The starting design is an antibody Fv modelled against a LacI family transcriptional regulator from Spirochaetia. Its light chain lies along a target helix, while its heavy chain covers the loop that follows and a neighbouring patch. All structures and binding effects described here are computed, not measured.

Target: MTATGGYQATKTLISRGKIPTAIFCSNDTVAMGVLKALDEAGIHVPNDLSLIGFDNIEATAFTKPALTTIDIPKRDLGRLAVKTLLDRIESKRTFPISVRLPFTLIRRESCKEVADE

Starting design: VH: EVQLQESGPSLVKPSQTLSLTCSVTGDSVTNDAWSWIRKFPGNKLEYMGYIFYFGSAYYHPSLKSRISITRDTSKNQYYLQLNSVTTEDTATYYCASGGGEVWGAGTTVTVSS VL: DIVLTQSPATLSVTPGDSVSLSCRASQSIGSELHWYQQKSHESPRLLIKYATQSMSGIPSRFSGSGSGTDFTLSINSVETEDFGMYFCQQAYSPPPTFGGGTKLEIK

Modelled complex:
Amino acid sequence: MTATGGYQATKTLISRGKIPTAIFCSNDTVAMGVLKALDEAGIHVPNDLSLIGFDNIEATAFTKPALTTIDIPKRDLGRLAVKTLLDRIESKRTFPISVRLPFTLIRRESCKEVADE
Amino acid sequence: EVQLQESGPSLVKPSQTLSLTCSVTGDSVTNDAWSWIRKFPGNKLEYMGYIFYFGSAYYHPSLKSRISITRDTSKNQYYLQLNSVTTEDTATYYCASGGGEVWGAGTTVTVSS
Amino acid sequence: DIVLTQSPATLSVTPGDSVSLSCRASQSIGSELHWYQQKSHESPRLLIKYATQSMSGIPSRFSGSGSGTDFTLSINSVETEDFGMYFCQQAYSPPPTFGGGTKLEIK
Repeated sequence: MTATGGYQATKTLISRGKIPTAIFCSNDTVAMGVLKALDEAGIHVPNDLSLIGFDNIEATAFTKPALTTIDIPKRDLGRLAVKTLLDRIESKRTFPISVRLPFTLIRRESCKEVADE
Repeated sequence: EVQLQESGPSLVKPSQTLSLTCSVTGDSVTNDAWSWIRKFPGNKLEYMGYIFYFGSAYYHPSLKSRISITRDTSKNQYYLQLNSVTTEDTATYYCASGGGEVWGAGTTVTVSS
Repeated sequence: DIVLTQSPATLSVTPGDSVSLSCRASQSIGSELHWYQQKSHESPRLLIKYATQSMSGIPSRFSGSGSGTDFTLSINSVETEDFGMYFCQQAYSPPPTFGGGTKLEIK
């Protein structure tokens, strides 16, 4: 999924007249495409809808608005992938395993709170 | 059973503002996007714009300088305002749901001296 | 703007004939193409959504096909109530645009 993909998908949502209250993108690069299409249509983030990326790439601090996103421990993910591969080779493991890594919500400017009364 | 009904003048003079109302029944105006579409003599359809559920509107670029689409949630209505009309704005004007599932009956507006 | 070209402009047929109406887009629009029918003195009626999805209550003789740039509305065994205008409309990229229409008329 690319920035151009996010841009076009958002333009299609605009053309359909069916915009959600929030968009959670598969990654920050897609979210940047989404931001561009919303801006061209005069739809304001976060006031009209909330937008969340994923990966916490450096550029997300400098977008307009700055993008709320999710940080994952990329180094630890890489170390774990290598360790898991070596474990499979050495032990001749025949079943899949799942590993959960922590993630952190990086709050910036692209989401709004829902107001209570 | 959503229903839409246009209302407004059938005759407007050049340079004046065309103002139309769409009354929505069977659904809240805040639950969908709502559009204005017009059909010119000669059967050409033009999507003029729509108002989103969050209250902002999208406008056809050729109309952006003179169009306004707004709503009144307490009356469950949305509105078209088209400034500085010319004879080229003579058309049948429709209100419709954002996906085109429901249309009003249409109102014919003639722009003439 | 994405231009939709409908052909033929007029299609004259006898009830019972099967017909195909063409809509061609100026660029690929995937499946973001809708078909409307408008009879005399009526508002448009959505027949087919997303190129192939018939709306509830639409007679089975209507079907849509195509993707990308070339789309077809097929009417199997035209009935007298089917005469009127047919428009395609794209929802791929704003602004949404309509084709020029095909008039289906009695021969």

Residues are numbered sequentially along each chain, not by an antibody scheme. Light-chain CDR3 meets target Gln8 through Arg16, and light-chain Glu32 forms a salt bridge with that arginine. Heavy-chain Asp32 and Glu101 pair with target Lys18. The aromatic side chains of heavy-chain CDR2 cover target Ile14, Ile19, Ala41 and Ile43, and heavy-chain Ser56 hydrogen-bonds to target Asp48.

## Light-chain Tyr92 and Pro96

A mutant with threonine in place of light-chain Tyr92 and arginine in place of light-chain Pro96 is set against the starting design, our baseline, and its predicted binding is inferior. Tyr92 lay against target Gln8 and made backbone hydrogen bonds to Gln8 and Thr12, while Pro96 touched target Ser15. The mutant cannot be placed reliably, and neither substitution can be blamed individually.

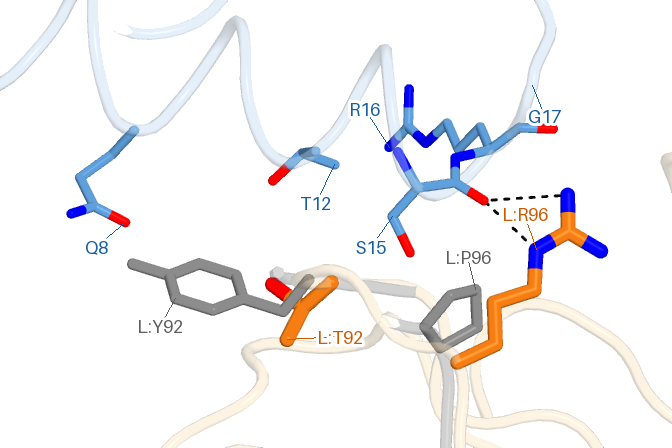
Threonine and arginine (orange) replace light-chain Tyr92 and Pro96 (gray), near target Gln8, Thr12 and Ser15 (blue). Each close-up shows one of several predicted models, with close polar atoms joined by dashes; the description keeps to bonds found in a majority of the models.

## Heavy-chain Tyr50

When you put arginine in place of heavy-chain Tyr50, predicted affinity holds. Arginine keeps the hydrogen bond to the target Ile14 backbone and adds one to that of Ser15. It gives up packing against Ile14 and takes over target Gly17 from heavy-chain Ala33. Gains and losses apparently cancel, and the baseline keeps tyrosine.

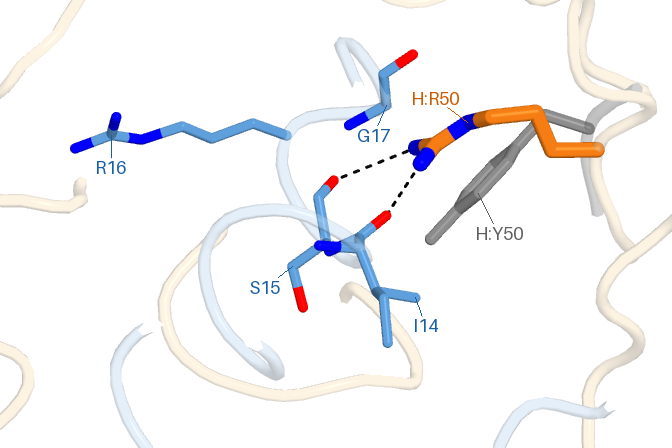
Arginine replaces heavy-chain Tyr50 beside target Ile14, Ser15 and Gly17.

## Heavy-chain Gly99 and light-chain Ser93

Should proline be put in place of heavy-chain Gly99 and aspartate in place of light-chain Ser93, recognition is predicted to improve. Aspartate turns serine's hydrogen bond with target Lys11 into a salt bridge and adds a hydrogen bond to target Gln8. Neighbouring light-chain Pro94 gains contact with target Ser15. Pro99, like the glycine, only grazes the target. Charge pairing is a plausible cause, although neither substitution is tested alone. Both enter the baseline.

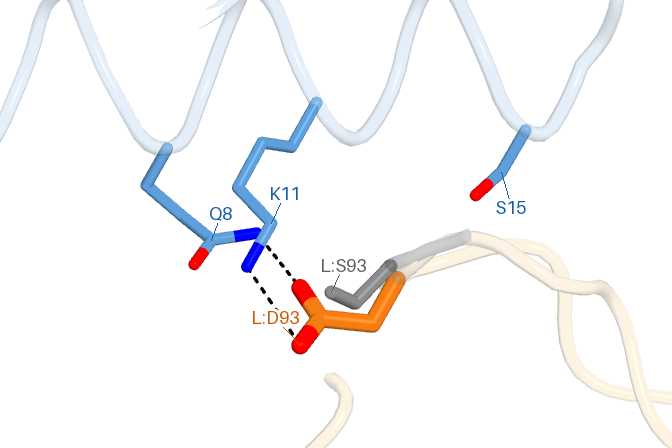
Aspartate replaces light-chain Ser93 near target Gln8, Lys11 and Ser15.

## Light-chain Tyr50

The mutant with glutamate in place of light-chain Tyr50 is indistinguishable from the baseline in computed binding. A ring resting on target Arg16 gives way to a salt bridge with it. Arginine's flat, charged end suits either partner, which may explain the tie. Tyrosine stays.

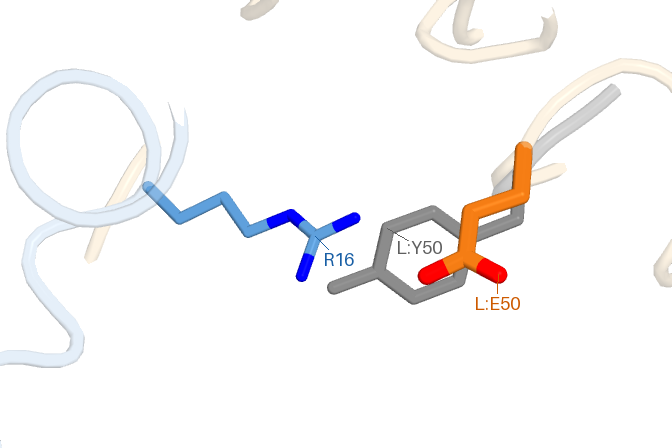
Glutamate replaces light-chain Tyr50 beside target Arg16.

## Heavy-chain Phe54 and light-chain Pro94

When you put leucine in place of heavy-chain Phe54 and phenylalanine in place of light-chain Pro94, predicted affinity falls sharply. Phe54 covered target Ile19, Ile43 and Asp48, and Pro94 fitted against target Lys11, Ile14 and Ser15. Reshaping both patches may spoil the fit, but no dependable pose emerges to show how.

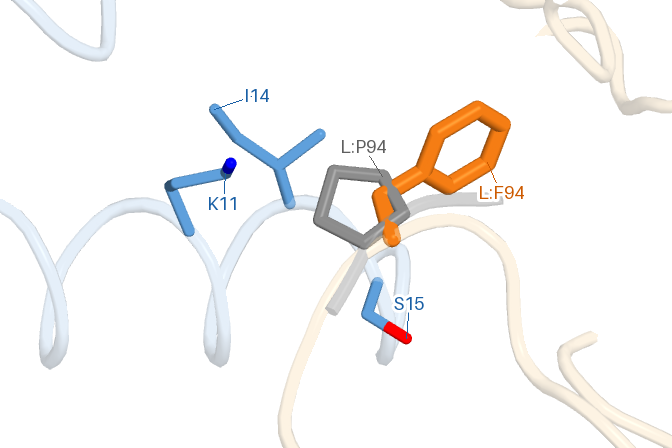
Phenylalanine replaces light-chain Pro94 near target Lys11, Ile14 and Ser15.

## Heavy-chain Ala33 and Tyr53

Should leucines stand in place of heavy-chain Ala33 and Tyr53, modelled recognition will deteriorate greatly. Alanine sat against target Gly17, and tyrosine hydrogen-bonded to the target backbone from Ile19 to Thr21. Leucine could crowd the first site, and its side chain cannot hydrogen-bond at the second, but the mutant's placement is too uncertain to confirm either cause.

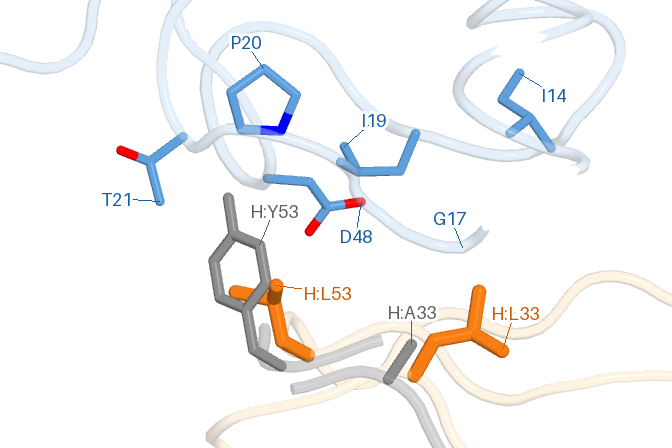
Leucines replace heavy-chain Ala33 and Tyr53 near target Gly17, Ile19, Pro20 and Thr21.

## Heavy-chain Val29

Set against the baseline, the mutant with isoleucine in place of heavy-chain Val29 shows much the same predicted binding. Neither residue makes lasting contact with the target. Light-chain Pro94 loses touch with target Ser15 at no evident cost, and valine is retained.

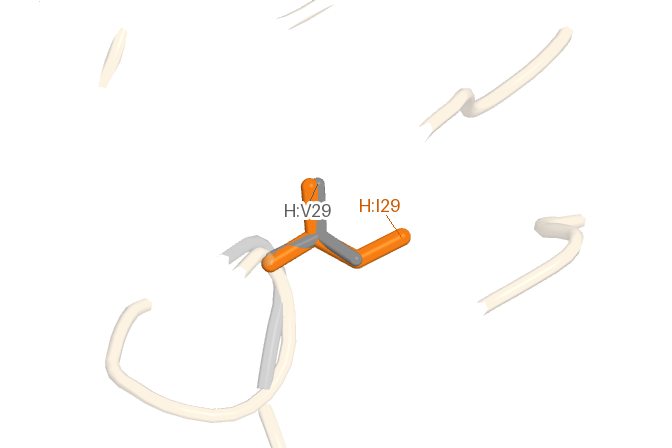
Isoleucine replaces heavy-chain Val29, with no target residue close enough to draw.

## Heavy-chain Ser56

When you put threonine in place of heavy-chain Ser56, predicted affinity rises. The hydrogen bond to target Asp48 persists, and elsewhere heavy-chain Pro99 settles against target Arg16. Threonine's extra methyl group may help hold the hydroxyl in position, though the contacts do not establish this. Thr56 joins the baseline.

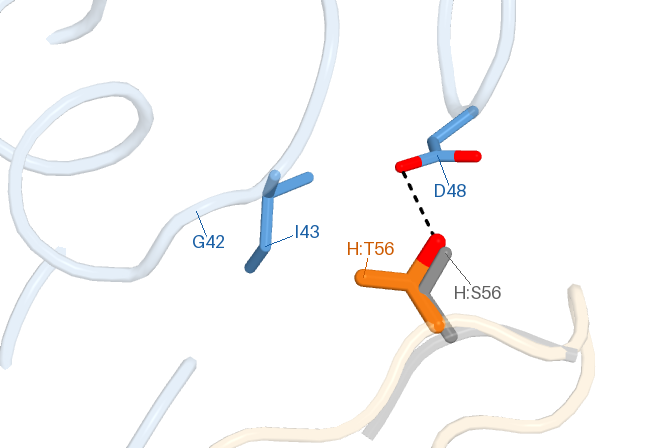
Threonine replaces heavy-chain Ser56 near target Gly42, Ile43 and Asp48.

## Heavy-chain Thr56

Should tyrosine go in place of heavy-chain Thr56, recognition is expected to deteriorate severely. Tyrosine bonds to the backbone of target Ala41 and lies on Gly42 and Ile43, but abandons Asp48. Heavy-chain Tyr58 also loses target Ala41. New contacts need not repay old ones: this position seems to favor a short side chain with its hydroxyl near Asp48.

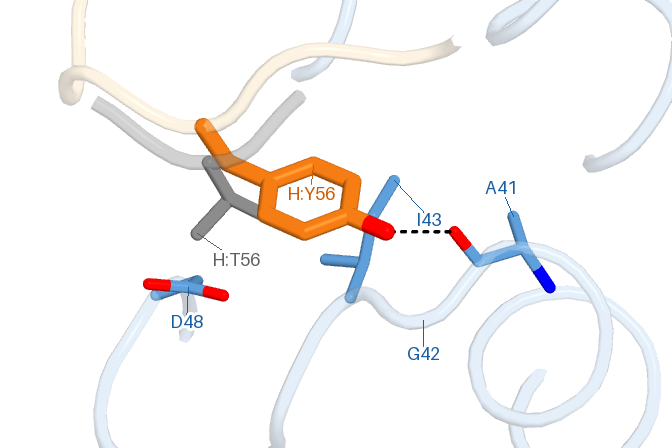
Tyrosine replaces heavy-chain Thr56 near target Ala41, Gly42, Ile43 and Asp48.

## Heavy-chain Phe54

The mutant with isoleucine in place of heavy-chain Phe54 proves inferior to the baseline in computed binding. Isoleucine still touches target Asp48 but misses Ile19 and Ile43. Heavy-chain Tyr53 loses its bond to the target Pro20 backbone, and heavy-chain Glu101 its salt bridge to target Lys18. Hydrophobicity alone appears insufficient without the ring's reach and shape.

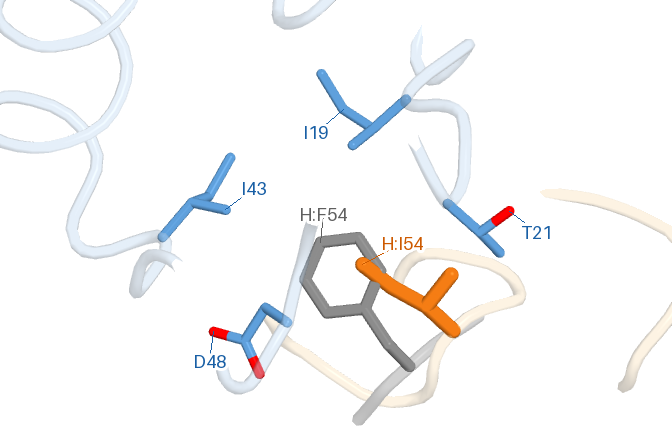
Isoleucine replaces heavy-chain Phe54 near target Ile19, Ile43 and Asp48.

## Heavy-chain Gly98 and light-chain Glu32

When you put aspartate in place of heavy-chain Gly98 and tryptophan in place of light-chain Glu32, predicted affinity falls. Where glycine hardly met the target, aspartate bonds to the Gly17 backbone. Tryptophan covers target Thr12 and Arg16 but forfeits the salt bridge. Heavy-chain Glu101 also parts from target Lys18, and light-chain Ala91 and Pro96 from target Ser15. Together, these losses probably outweigh the gains.

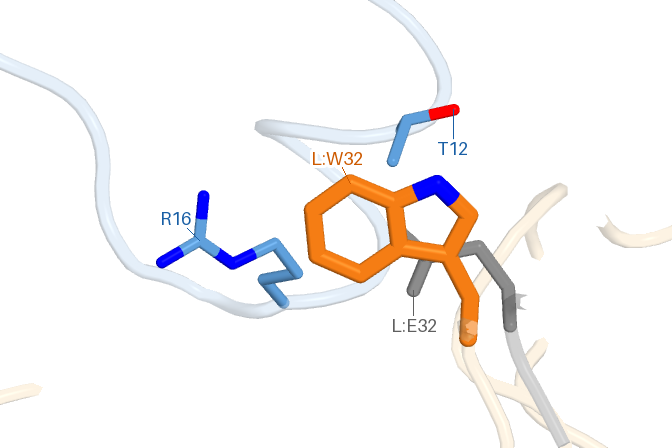
Tryptophan replaces light-chain Glu32 beside target Thr12 and Arg16.

## Heavy-chain Tyr53 and light-chain Ala91

Should histidine be put in place of heavy-chain Tyr53 and valine in place of light-chain Ala91, modelled recognition will improve. Histidine keeps only tyrosine's hydrogen bond to the target Ile19 backbone. Valine reaches target Ser15 and Arg16, whereas the baseline alanine touched only Ser15. Fuller packing there may contribute, but the two effects cannot be separated. Both substitutions are carried forward.

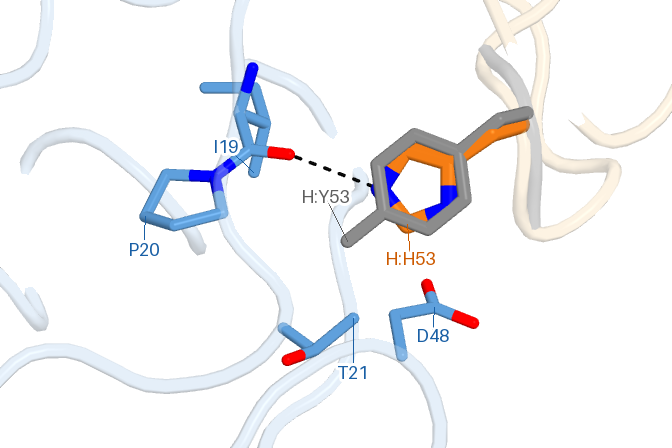
Histidine replaces heavy-chain Tyr53 near target Ile19, Pro20 and Thr21.

## Heavy-chain Ala33 and Phe52

A mutant with asparagine in place of heavy-chain Ala33 and lysine in place of heavy-chain Phe52 is compared with the baseline, and its predicted binding is far inferior. Both original residues touched target Gly17, and Phe52 also covered target Ile19 and Ile43. Polar groups may suit this nonpolar patch poorly, though there is no trustworthy pose to examine.

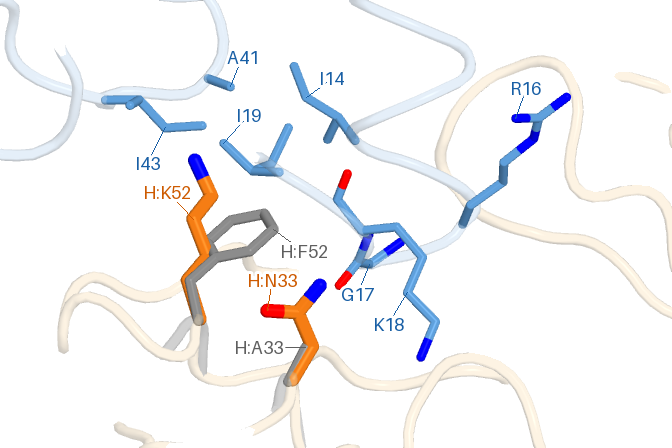
Asparagine and lysine replace heavy-chain Ala33 and Phe52, overlaid on the baseline pose near target Gly17, Ile19 and Ile43.

## Heavy-chain Tyr50 and His53

When you put arginine in place of heavy-chain Tyr50 and isoleucine in place of heavy-chain His53, computed affinity drops steeply. Arginine trades packing against target Ile14 for Gly17 and bonds to the backbone from Ile14 to Arg16. Isoleucine touches target Thr21 but loses the Ile19 hydrogen bond, and light-chain Tyr92 loses its bond to the target Thr12 backbone. Since arginine alone was neutral in an earlier baseline, suspicion falls on isoleucine or the combination.

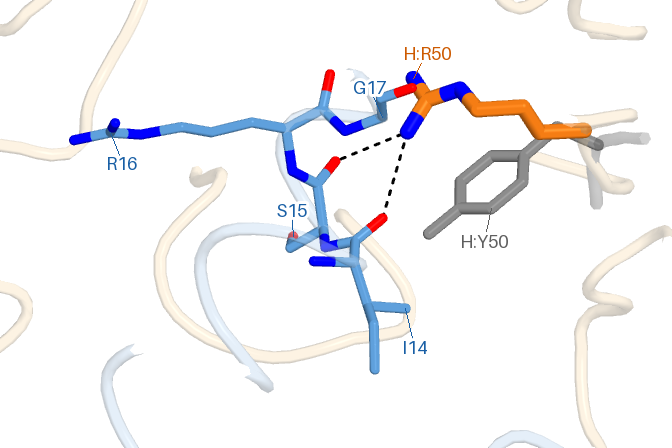
Arginine replaces heavy-chain Tyr50 alongside target Ile14 through Gly17.

## Heavy-chain Phe54 and Glu101

Should tryptophan stand in place of heavy-chain Phe54 and tyrosine in place of heavy-chain Glu101, recognition is predicted to deteriorate greatly. Tryptophan preserves phenylalanine's contacts and adds a hydrogen bond to target Asp48. Tyrosine exchanges the target Lys18 salt bridge for packing and bonds to the Arg16 backbone. However, heavy-chain Phe52 loses target Gly17, heavy-chain His53 its bond to target Ile19, and light-chain Pro94 target Ser15. The added bulk may unsettle the surrounding interface.

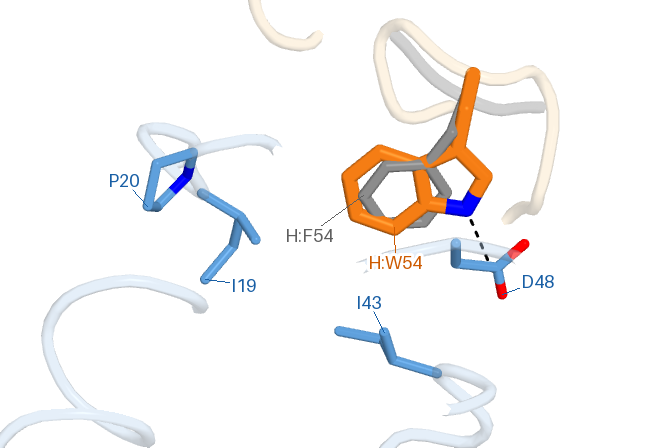
Tryptophan replaces heavy-chain Phe54 near target Ile19, Ile43 and Asp48.

## Heavy-chain Tyr58

The mutant with histidine in place of heavy-chain Tyr58 roughly matches the baseline in predicted binding. Histidine keeps target Ala41 and adds Ile14, while heavy-chain Tyr50 and His53 gain target Ser15 and Thr21, respectively. The contacts do not explain why this brings no benefit. Tyrosine remains.

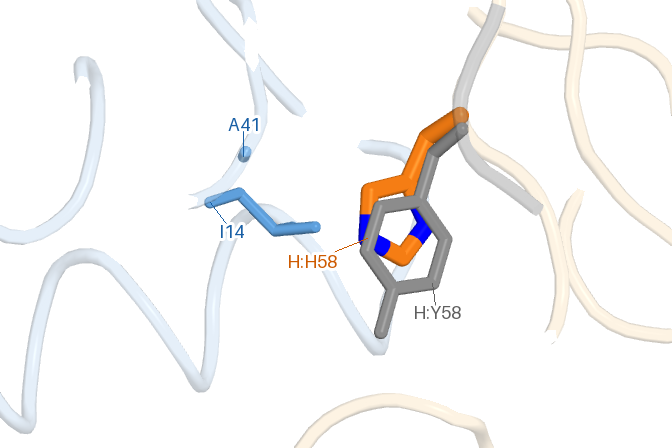
Histidine replaces heavy-chain Tyr58 near target Ile14 and Ala41.

## Heavy-chain Phe52 and Glu101

When you put serine in place of heavy-chain Phe52 and tryptophan in place of heavy-chain Glu101, modelled affinity holds. Serine merely brushes target Ile19, and tryptophan finds no stable partner. The salt bridges to target Lys18 vanish, as does the bond from heavy-chain His53 to target Ile19. Repacking may compensate: heavy-chain Tyr50 picks up Ile19, while heavy-chain Phe54 shifts from it to target Pro20 and Thr21. The baseline is unchanged.

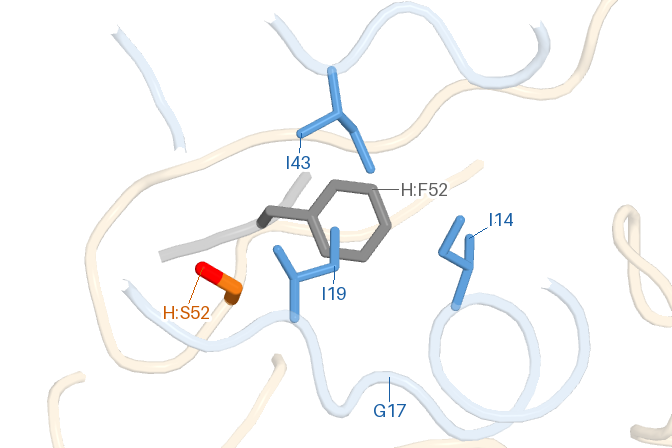
Serine replaces heavy-chain Phe52 near target Gly17, Ile19 and Ile43.

## Heavy-chain Phe54 and light-chain Asp93

Should glutamate go in place of heavy-chain Phe54 and tyrosine in place of light-chain Asp93, predicted recognition will deteriorate severely. Glutamate loses the ring's contacts, perhaps repelled by target Asp48. Tyrosine bonds to target Tyr7 and rests on Lys11, but sacrifices the salt bridge and the Gln8 hydrogen bond. Extra packing by heavy-chain His53 and Thr56 evidently does not compensate.

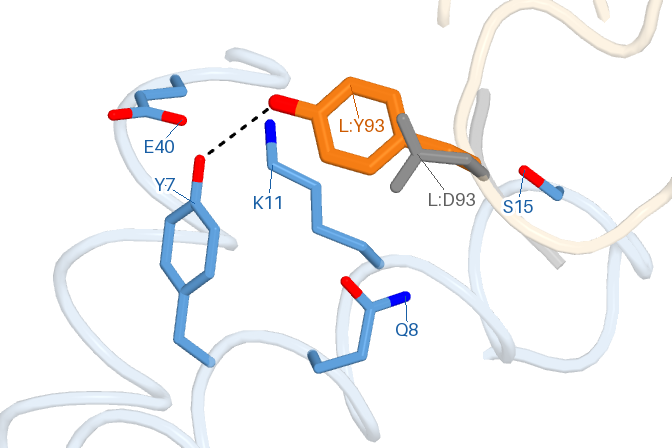
Tyrosine replaces light-chain Asp93 near target Tyr7, Gln8, Lys11 and Ser15.

## What the predictions favor

The best design carries heavy-chain His53, Thr56 and Pro99 with light-chain Val91 and Asp93. It is predicted to bind far better than the starting design, with moderate confidence in the modelled interface.

Final design: VH: EVQLQESGPSLVKPSQTLSLTCSVTGDSVTNDAWSWIRKFPGNKLEYMGYIFHFGTAYYHPSLKSRISITRDTSKNQYYLQLNSVTTEDTATYYCASGPGEVWGAGTTVTVSS VL: DIVLTQSPATLSVTPGDSVSLSCRASQSIGSELHWYQQKSHESPRLLIKYATQSMSGIPSRFSGSGSGTDFTLSINSVETEDFGMYFCQQVYDPPPTFGGGTKLEIK

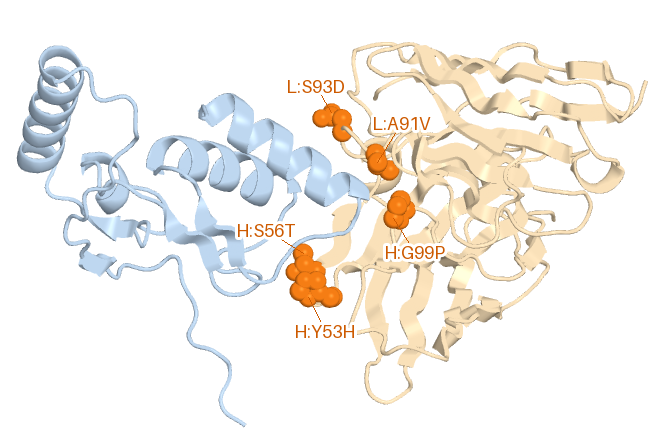
The final complex has the target in pale blue and the binder in pale orange, with substituted side chains as orange spheres.

Along the target helix, the predictions favor acids at light-chain 32 and 93, facing target Arg16 and Lys11, and compact nonpolar residues at light-chain 91 and 94, with the light-chain Tyr92 backbone supplying hydrogen bonds. Over the loops, they favor phenylalanine at heavy-chain 54 against target Ile19 and Ile43, threonine at heavy-chain 56 for target Asp48, a side chain at heavy-chain 53 that can hydrogen-bond to backbone, and probably a small residue at heavy-chain 33. Among the retained substitutions, only Thr56 has a predicted benefit shown in isolation.

Position 50 in each chain and heavy-chain 29 and 58 tolerate the single substitutions tried. Heavy-chain Phe52 and the salt bridges to target Lys18 appear dispensable when neighbours repack. The predictions argue against a bulky ring at heavy-chain 56, against replacing heavy-chain Phe54 and, less certainly, against removing the light-chain acids or placing charge on the target's isoleucine patch.